Student: The target is the YCII-related domain-containing protein: MTQSFFLIQYVQTGSNALREEKRGEHIAYRKGLGEALALAGPLLDDEGRPVGSVIILAAGSKADADRLATGDPFVEAGLLALESIKPMRIAAMVPPRP

The starting antibody Fv, numbered sequentially along each chain, is: VH: QVQLQQPGAELVKPGASVKLSCKASGYDFEYVYFHWVKQRPGRGLEWIGRISPDSGRTAYNEKFKSKATLTVDKPSSTAYMALSSLTSADSAVYYCARTDARLIDNEDYWGQGTTLTVSS VL: QAVVTQESALTTSPGETVTLTCRSSTGLDIKLMLVNWVQEKPDHLFTGLIGGRSNRVPGVPARFSGSLIGDKAALTITGGQTEDEAIYFCALQWDALRVFGGGTKLTVL

A model of the two together, with the target as the first chain:
């Protein structure tokens, strides 16, 4: 079975205060994705404040990726709204360095 | 085609409780939020709260937290709102509306409303 | 408690462009909110026009557009028609809360 990757982008739809309050649930969600999660992080404005989120997720289909993406507790809490899901290939990846 | 069916009217006495229904059809019941909205003449629209059928989790307008209880029955695709300790101030038209967690699909689909009259 | 403010009434003419606005009292950046625009016509007929921020609901005429202008959300009707006479509500959504504006009565003369 060939596994595909999906670029998933969210827009923030809530306060940073609530985002900090719910952060633990969000981290647990990401851990639950396990090896399917290739990359995750907040999108930031020019002042370094969160304005969204991105993940790169391995899934069997776009529908499966959609289901996993909307399962984020931040979506349930009204802090993130799904903006787009696009299939992609990972051509290179270099881990961030200290 | 998305449809939200609500009963047209309910007549109840002060002090009683009522359970209003909103039957959904024409799409998956999962991945959506059901909202309840109160409209009184000259008072605009007041959001009461929402429920996620997937998790049963709710969010309420603080004003309605002790008045309204939202539930769902997934097998029947029906959302419910129970209103307690009814007074004349609860007389209004109550709508259910549906939105989605996804930005592109986050449009409102509205029921036709239930007219609740609280009267002796 | 948060208040969402809209113009109470606006008047336009067929073929003219009109912009309705929607602002919250919260101080939260409008870019961190979802904005829905809903039309109310007689017999309590509510129809969604714009969802998310600017996504037109399928079947809604192209003359309706949603945008953000400064600290406000805006609904623009380009080349308004007589059937556009209605009450228009915005709903702002953040932190799983949703607040409706007071509604704008649009008259088309």
């Amino acid at each position: 079975m060939t596994q595909s990757f999906f670029l998933i982008q969210y827009v923030q739809t809530g306060s940073n205060a609530l985002r900090e309050e719910k952060r633990g649930e969000h981290i647990a969600y990401r851990k639950g994705l396990g090896e399917a999660l290739a990359l995750a992080g907040p999108l930031l404005d020019d002042e370094g404040r969160p304005v969204g989120s991105v993940i790169i997720l391995a899934a069997g289909s776009k529908a499966d990726a959609d289901r996993l993406a909307t399962g984020d507790p931040f979506v349930e809490a009204g802090l993130l709204a799904l903006e787009s899901i696009k299939p992609m290939r990972i051509a290179a990846m270099v881990p961030p360095r200290p | 085609q998305v449809q939200l069916q609500q009963p047209g009217a309910e007549l109840v006495k002060p002090g009683a409780s009522v359970k209003l229904s909103c039957k959904a059809s024409g799409y998956d019941f999962e991945y959506v939020y059901f909202h309840w909205v109160k409209q009184r003449p000259g008072r605009g629209l007041e959001w009461i709260g929402r429920i996620s059928p997937d998790s049963g989790r709710t969010a309420y307008n603080e004003k309605f937290k002790s008045k309204a209880t939202l539930t769902v029955d997934k097998p029947s695709s029906t959302a419910y709102m129970a209103l307690s300790s009814l007074t004349s101030a609860d007389s209004a038209v109550y709508y259910c509306a549906r939105t989605d967690a996804r930005l592109i699909d986050n449009e409102d689909y509205w029921g036709q409303g239930t007219t609740l009259t609280v009267s002796s | 408690q948060a208040v969402v403010t809209q113009e109470s009434a606006l008047t336009t003419s067929p073929g003219e462009t009109v912009t309705l606005t929607c602002r919250s009292s919260t101080g939260l950046d409008i870019k961190l909110m979802l904005v829905n625009w809903v039309q109310e016509k007689p017999d309590h007929l509510f129809t969604g026009l714009i969802g998310g921020r600017s996504n037109r609901v399928p079947g809604v005429p192209a003359r309706f557009s949603g945008s953000l202008i400064g600290d406000k959300a805006a609904l623009t009707i380009t080349g308004g028609q007589t059937e556009d006479e209605a009450i228009y509500f915005c709903a702002l959504q953040w932190d799983a809360l949703r607040v409706f504006g007071g509604g704008t009565k649009l008259t088309v003369l």

Tutor: All structures and binding effects here come from computational prediction, not laboratory measurement.

Student: Does VH Val32Tyr with VH Arg57Asn affect binding?

Tutor: It seems to: predicted binding improves, making this the current lead. VH position 32 has no stable target contact either way. VH Arg57 rested against target Glu76, which the shorter asparagine only grazes, while VH Ile104 now meets target Glu83. These contacts don't clearly explain the gain.

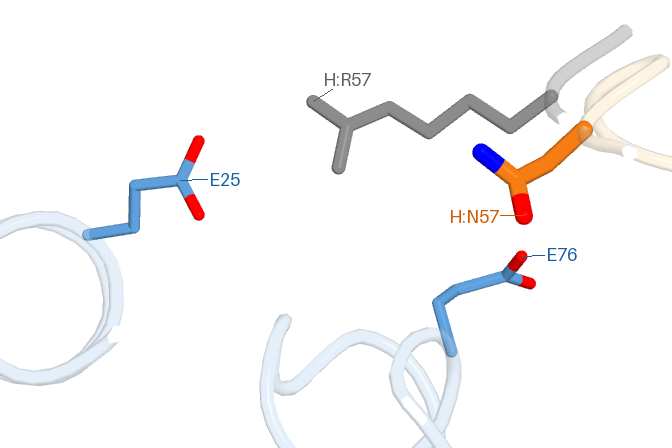
VH Arg57Asn near target Glu25 and Glu76, with the old side chain gray, the new one orange and target residues blue. Throughout, dashed lines are the polar contacts of just the one model drawn; the text follows the consensus of the predictions, so the two can differ.

Student: Is the effect of VH Ser52Val plus VL Asp95Ser positive, negative, or null?

Tutor: Strongly negative in the prediction, with no reliable bound arrangement. VH Ser52 only brushed target Glu76, but VL Asp95 hydrogen-bonded to target Thr13, Ser15 and Gly78. Serine may be too short to replace the carboxylate at target Ser15.

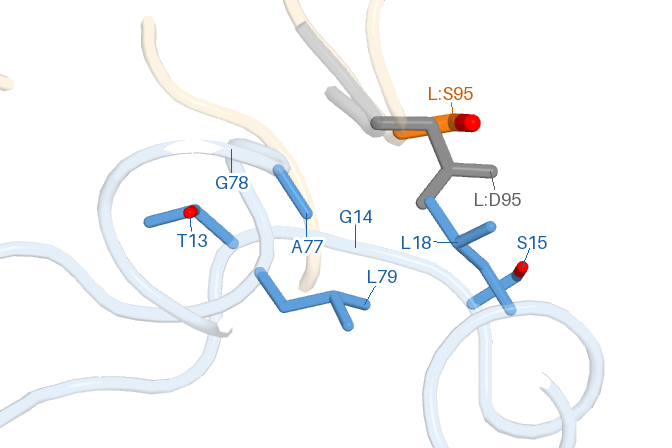
VL Asp95Ser overlaid on the earlier pose, near target Thr13, Ser15 and Gly78.

Student: Classify VH Ser52His with VH Arg102Asn as affinity-enhancing, affinity-reducing, or neutral.

Tutor: Sharply affinity-reducing, as modelled. VH Arg102 lay against target Thr70 and paired backbones with target Leu82. Asparagine may lack the reach, or histidine may crowd target Glu76, but the mutant's placement is too uncertain to tell.

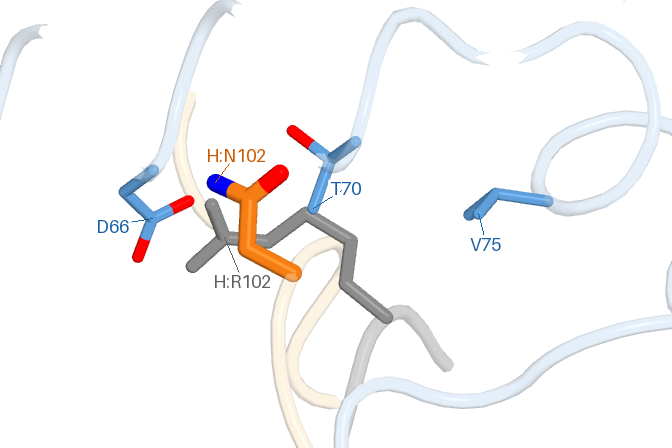
VH Arg102Asn overlaid on the earlier pose, near target Asp66, Thr70 and Val75.

Student: Which binds more tightly, the current lead or a mutant with VH Tyr31Arg and VL Leu34Asn, Trp94Phe and Asp95Ser?

Tutor: The current lead, by a wide predicted margin. The mutant finds no convincing fit. VH Tyr31 and VL Trp94 made little or no contact, so likelier causes are losing VL Leu34's packing against target Thr13 and VL Asp95's bonds to target Ser15.

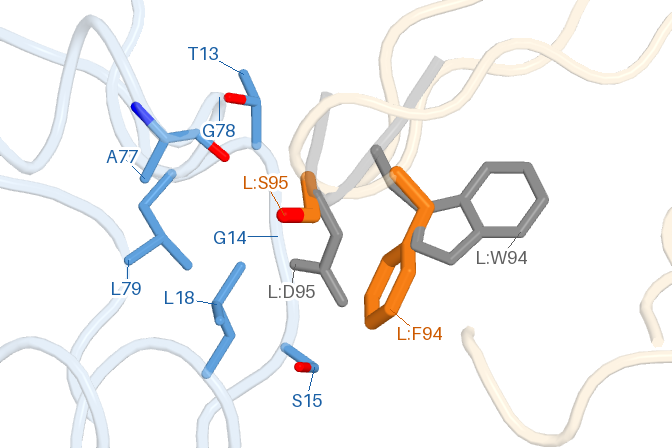
VL Asp95Ser and Trp94Phe overlaid on the earlier pose, near target Thr13, Gly14 and Ser15.

Student: Is VH Arg50His with VH Arg102Tyr an improvement or a regression?

Tutor: A large predicted regression, without a dependable structure. VH Arg50 hydrogen-bonded to the backbone of target Glu76, which histidine may not reach. A rigid tyrosine may also fit poorly beside target Thr70.

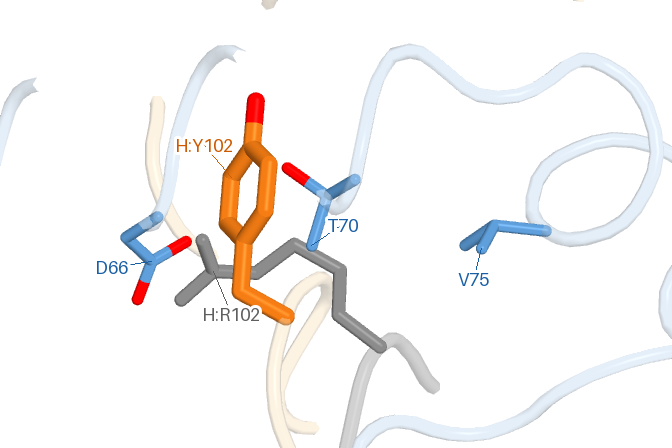
VH Arg102Tyr overlaid on the earlier pose, near target Asp66, Thr70 and Val75.

Student: Tell me whether VL Leu32Arg with VL Ala96Gly affects binding.

Tutor: It seems to: computed binding improves, and both are kept. VL Leu32 touched target Gln12 and bonded to target Gly14 through its backbone. Arginine, a long hydrogen-bond donor, instead bonds to target Gln12's backbone and reaches target Val51. VL position 96 stays peripheral, though glycine may relax its loop, as VL Trp94 now settles against target Thr13. VH Arg102 also gains a bond to target Thr70.

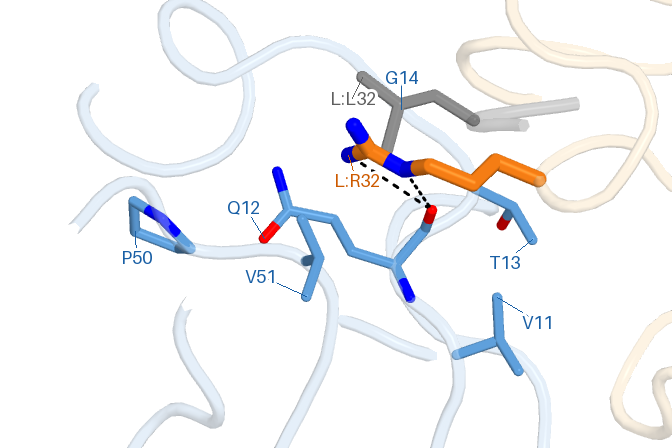
VL Leu32Arg near target Gln12, Gly14 and Val51.

Student: Are VH Arg102Trp and Ile104Met with VL Arg32Asn and Gly96Ala positive, negative, or null together?

Tutor: Very negative for predicted affinity, leaving no trustworthy complex. The substitutions remove the arginines bonded to target Thr70 and Gln12, and reshape VH Ile104, which nestled against target Val11, Ala81 and Glu83. The blame can't be apportioned.

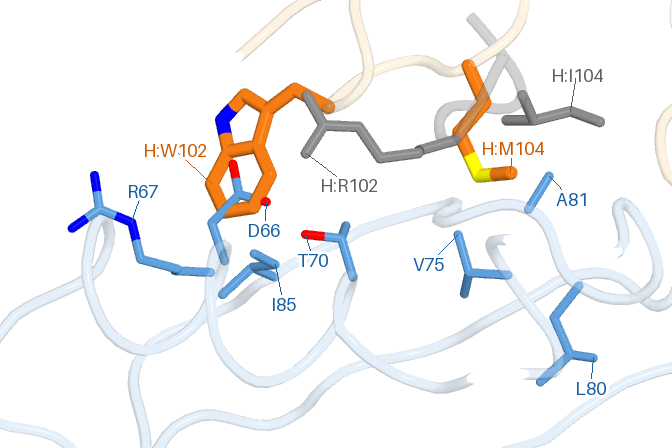
VH Arg102Trp and Ile104Met overlaid on the earlier pose, near target Thr70, Val75 and Ala81.

Student: How would you classify VH Arg50Leu with VH Leu103Trp?

Tutor: Heavily affinity-reducing in the model, with no settled pose. Leucine's side chain cannot replace arginine's hydrogen bond to target Glu76, and tryptophan may be too bulky where VH Leu103 met target Leu82.

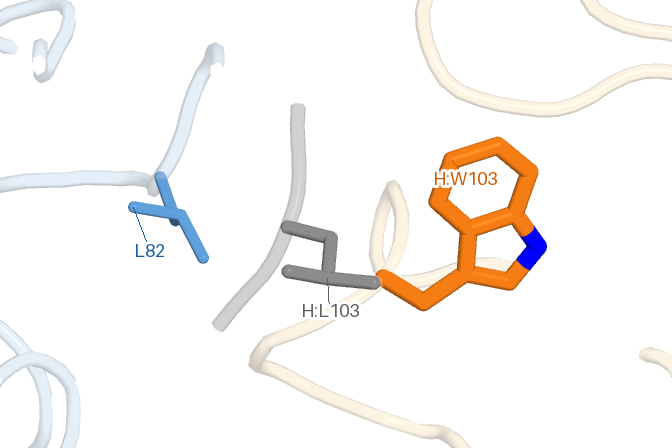
VH Leu103Trp overlaid on the earlier pose, near target Leu82.

Student: Compare VH Arg50Tyr plus VL Gln93Leu with the current lead: which binds more tightly?

Tutor: The current lead is expected to, by far, and the mutant cannot be placed reliably. VL Gln93 only skimmed target Thr13 and Gly78, so suspicion falls on losing VH Arg50's bond to target Glu76.

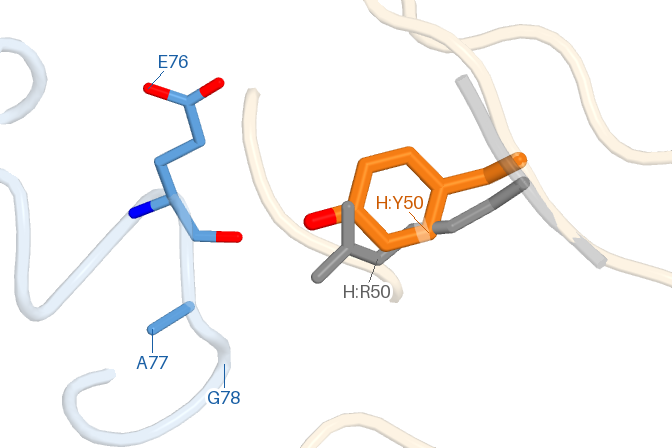
VH Arg50Tyr overlaid on the earlier pose, near target Glu76, Ala77 and Gly78.

Student: Is VH Arg50Leu with VH Ser52Lys an improvement or a regression?

Tutor: A steep computed regression, again with uncertain geometry. Lysine might seem to suit target Glu76, but it may not fit where the small serine sat, and VH Arg50's hydrogen-bonding group is gone.

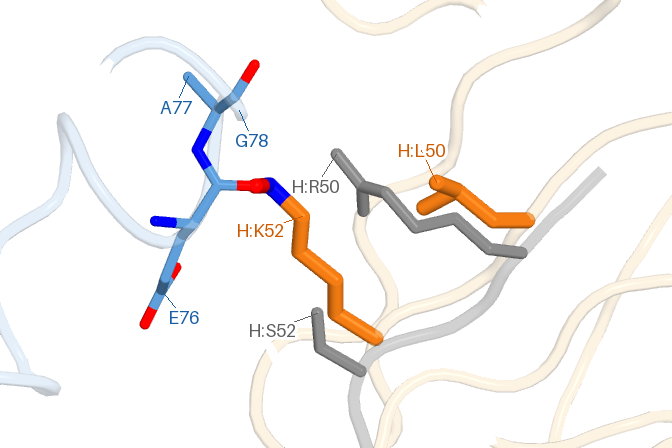
VH Ser52Lys and Arg50Leu near target Glu76, Ala77 and Gly78.

Student: Does VH Ser52Val with VL Arg32Glu affect binding?

Tutor: It seems to: predicted binding weakens. Valine keeps serine's contact with target Glu76, but glutamate gives up target Gln12 and Val51, and its side chain cannot donate arginine's hydrogen bond. New contacts, including VH Tyr31 with target Asp66, apparently don't compensate.

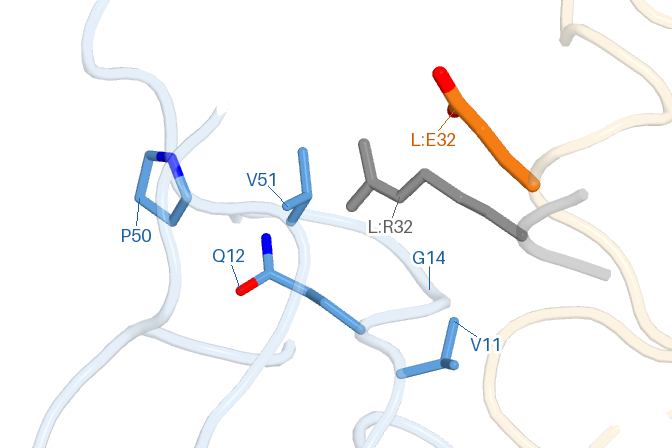
VL Arg32Glu near target Gln12, Gly14 and Val51.

Student: Is the effect of VH Tyr33Phe with VH Ala101Lys positive, negative, or null?

Tutor: Positive, by prediction, so this becomes the current lead. Where alanine made no lasting contact, VH Lys101 lies along target Thr70 and forms a salt bridge with target Glu76. VH Phe33 presses against that glutamate, which tyrosine hardly touched. These gains plausibly outweigh the hydrogen bonds lost by VH Asn57 and Arg102, although VH Asp54 now puts a like charge near target Glu76.

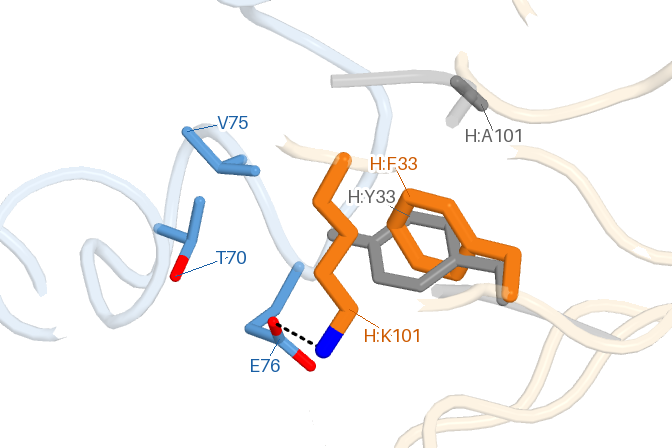
VH Ala101Lys and Tyr33Phe near target Thr70, Val75 and Glu76, with the old binder overlaid on the new pose.

Student: Classify the mutant combining VH Glu30Thr, Phe34Met, Asp54Asn and Ile104Ser.

Tutor: Affinity-enhancing, as computed, and all four carry forward. Neutral VH Asn54 sits against target Glu76, probably relieving the repulsion. VH Ser104 largely lets go, while VH Leu103 takes over contact with target Val11 and the backbone bond to target Leu82. VH Arg102 gains a salt bridge with target Asp66. VH positions 30 and 34 make no steady contact, and no substitution can be credited alone.

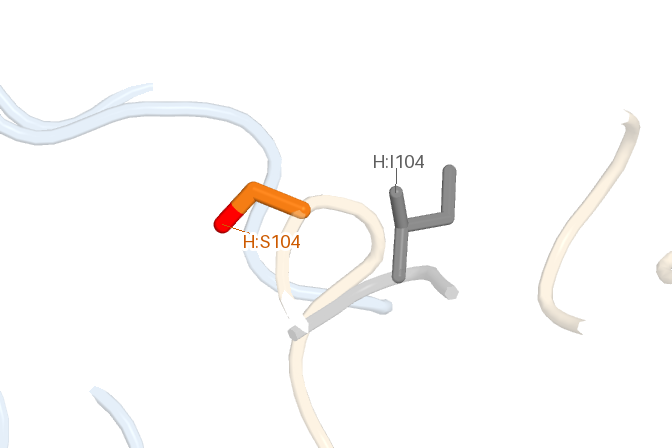
VH Ile104Ser, with the old binder overlaid on the new pose.

Student: Which binds more tightly, VL Arg53Ile with VL Asp95Tyr, or the current lead?

Tutor: The current lead, with far stronger predicted binding. VL position 53 loses only glancing contacts. VL Tyr95 still touches target Ser15 but lacks aspartate's hydrogen bonds to target Thr13 and Ser15, suggesting that a large ring suits this loop poorly.

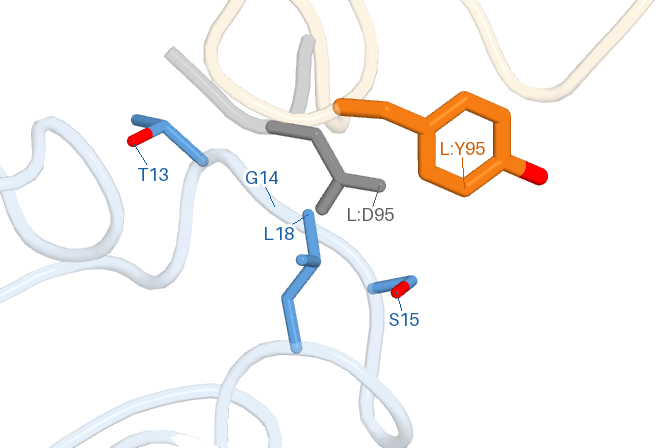
VL Asp95Tyr near target Thr13, Gly14, Ser15 and Leu18.

Student: Are VH Tyr31Arg, Lys101Tyr and Leu103Ser with VL Asp95Thr an improvement or a regression?

Tutor: A major modelled regression. VH Arg31 gains a salt bridge with target Asp66, but VH Tyr101 trades the one with target Glu76 for a hydrogen bond. VH Ser103 loses target Val11, Glu83 and the Leu82 backbone bond. VL Thr95 still pairs with target Thr13 but no longer bonds to target Ser15.

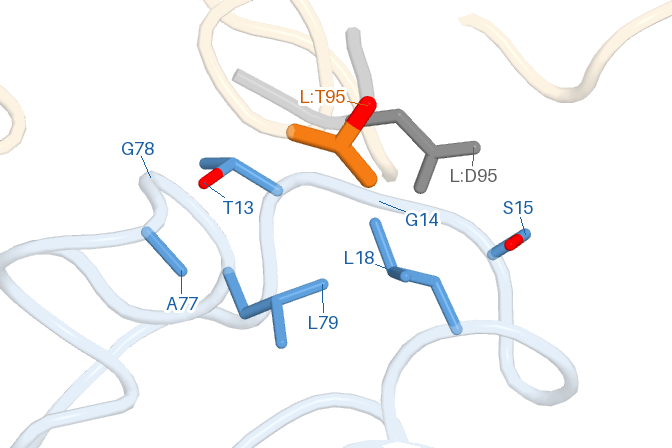
VL Asp95Thr near target Thr13, Ser15, Leu18 and Gly78.

Student: Which design is best overall?

Tutor: The one carrying VH Glu30Thr, Val32Tyr, Tyr33Phe, Phe34Met, Asp54Asn, Arg57Asn, Ala101Lys and Ile104Ser, with VL Leu32Arg and Ala96Gly. It is predicted to bind far better than the start, and its sequence is: VH: QVQLQQPGAELVKPGASVKLSCKASGYDFTYYFMHWVKQRPGRGLEWIGRISPNSGNTAYNEKFKSKATLTVDKPSSTAYMALSSLTSADSAVYYCARTDKRLSDNEDYWGQGTTLTVSS VL: QAVVTQESALTTSPGETVTLTCRSSTGLDIKRMLVNWVQEKPDHLFTGLIGGRSNRVPGVPARFSGSLIGDKAALTITGGQTEDEAIYFCALQWDGLRVFGGGTKLTVL

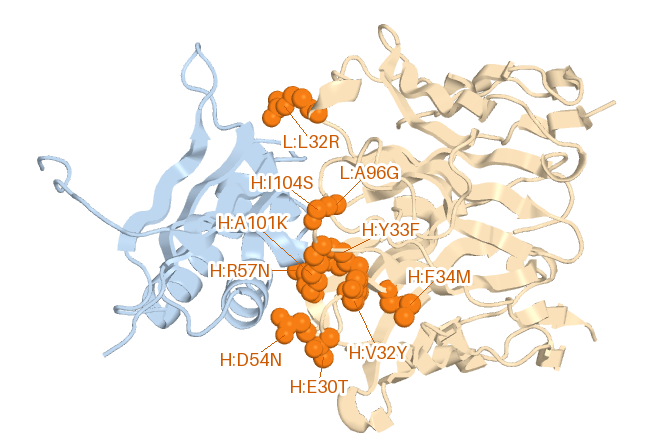
The final complex, with the target pale blue, the binder pale orange and changed side chains as orange spheres.

Student: What does this target want from a binder?

Tutor: The predictions favor a positive VH Lys101 beside target Glu76, surrounded by neutral VH Phe33, Ser52, Asn54, Ser55 and Asn57. They also favor VH Arg50 reaching the backbone of target Ala77, VH Arg102 pairing with target Asp66, and hydrophobic VH Leu103 against target Val11, its backbone bonded to target Leu82. The target's Thr13 to Ser15 loop suits a compact hydrogen-bond acceptor, VL Asp95, supported by packing from VL Leu34 and Trp94.

Because substitutions always come in groups here, each preference is an inference. The predictions argue against replacing VH Arg50, Arg102 or Leu103, or VL Asp95, and against acidic side chains at VL position 32 or next to target Glu76.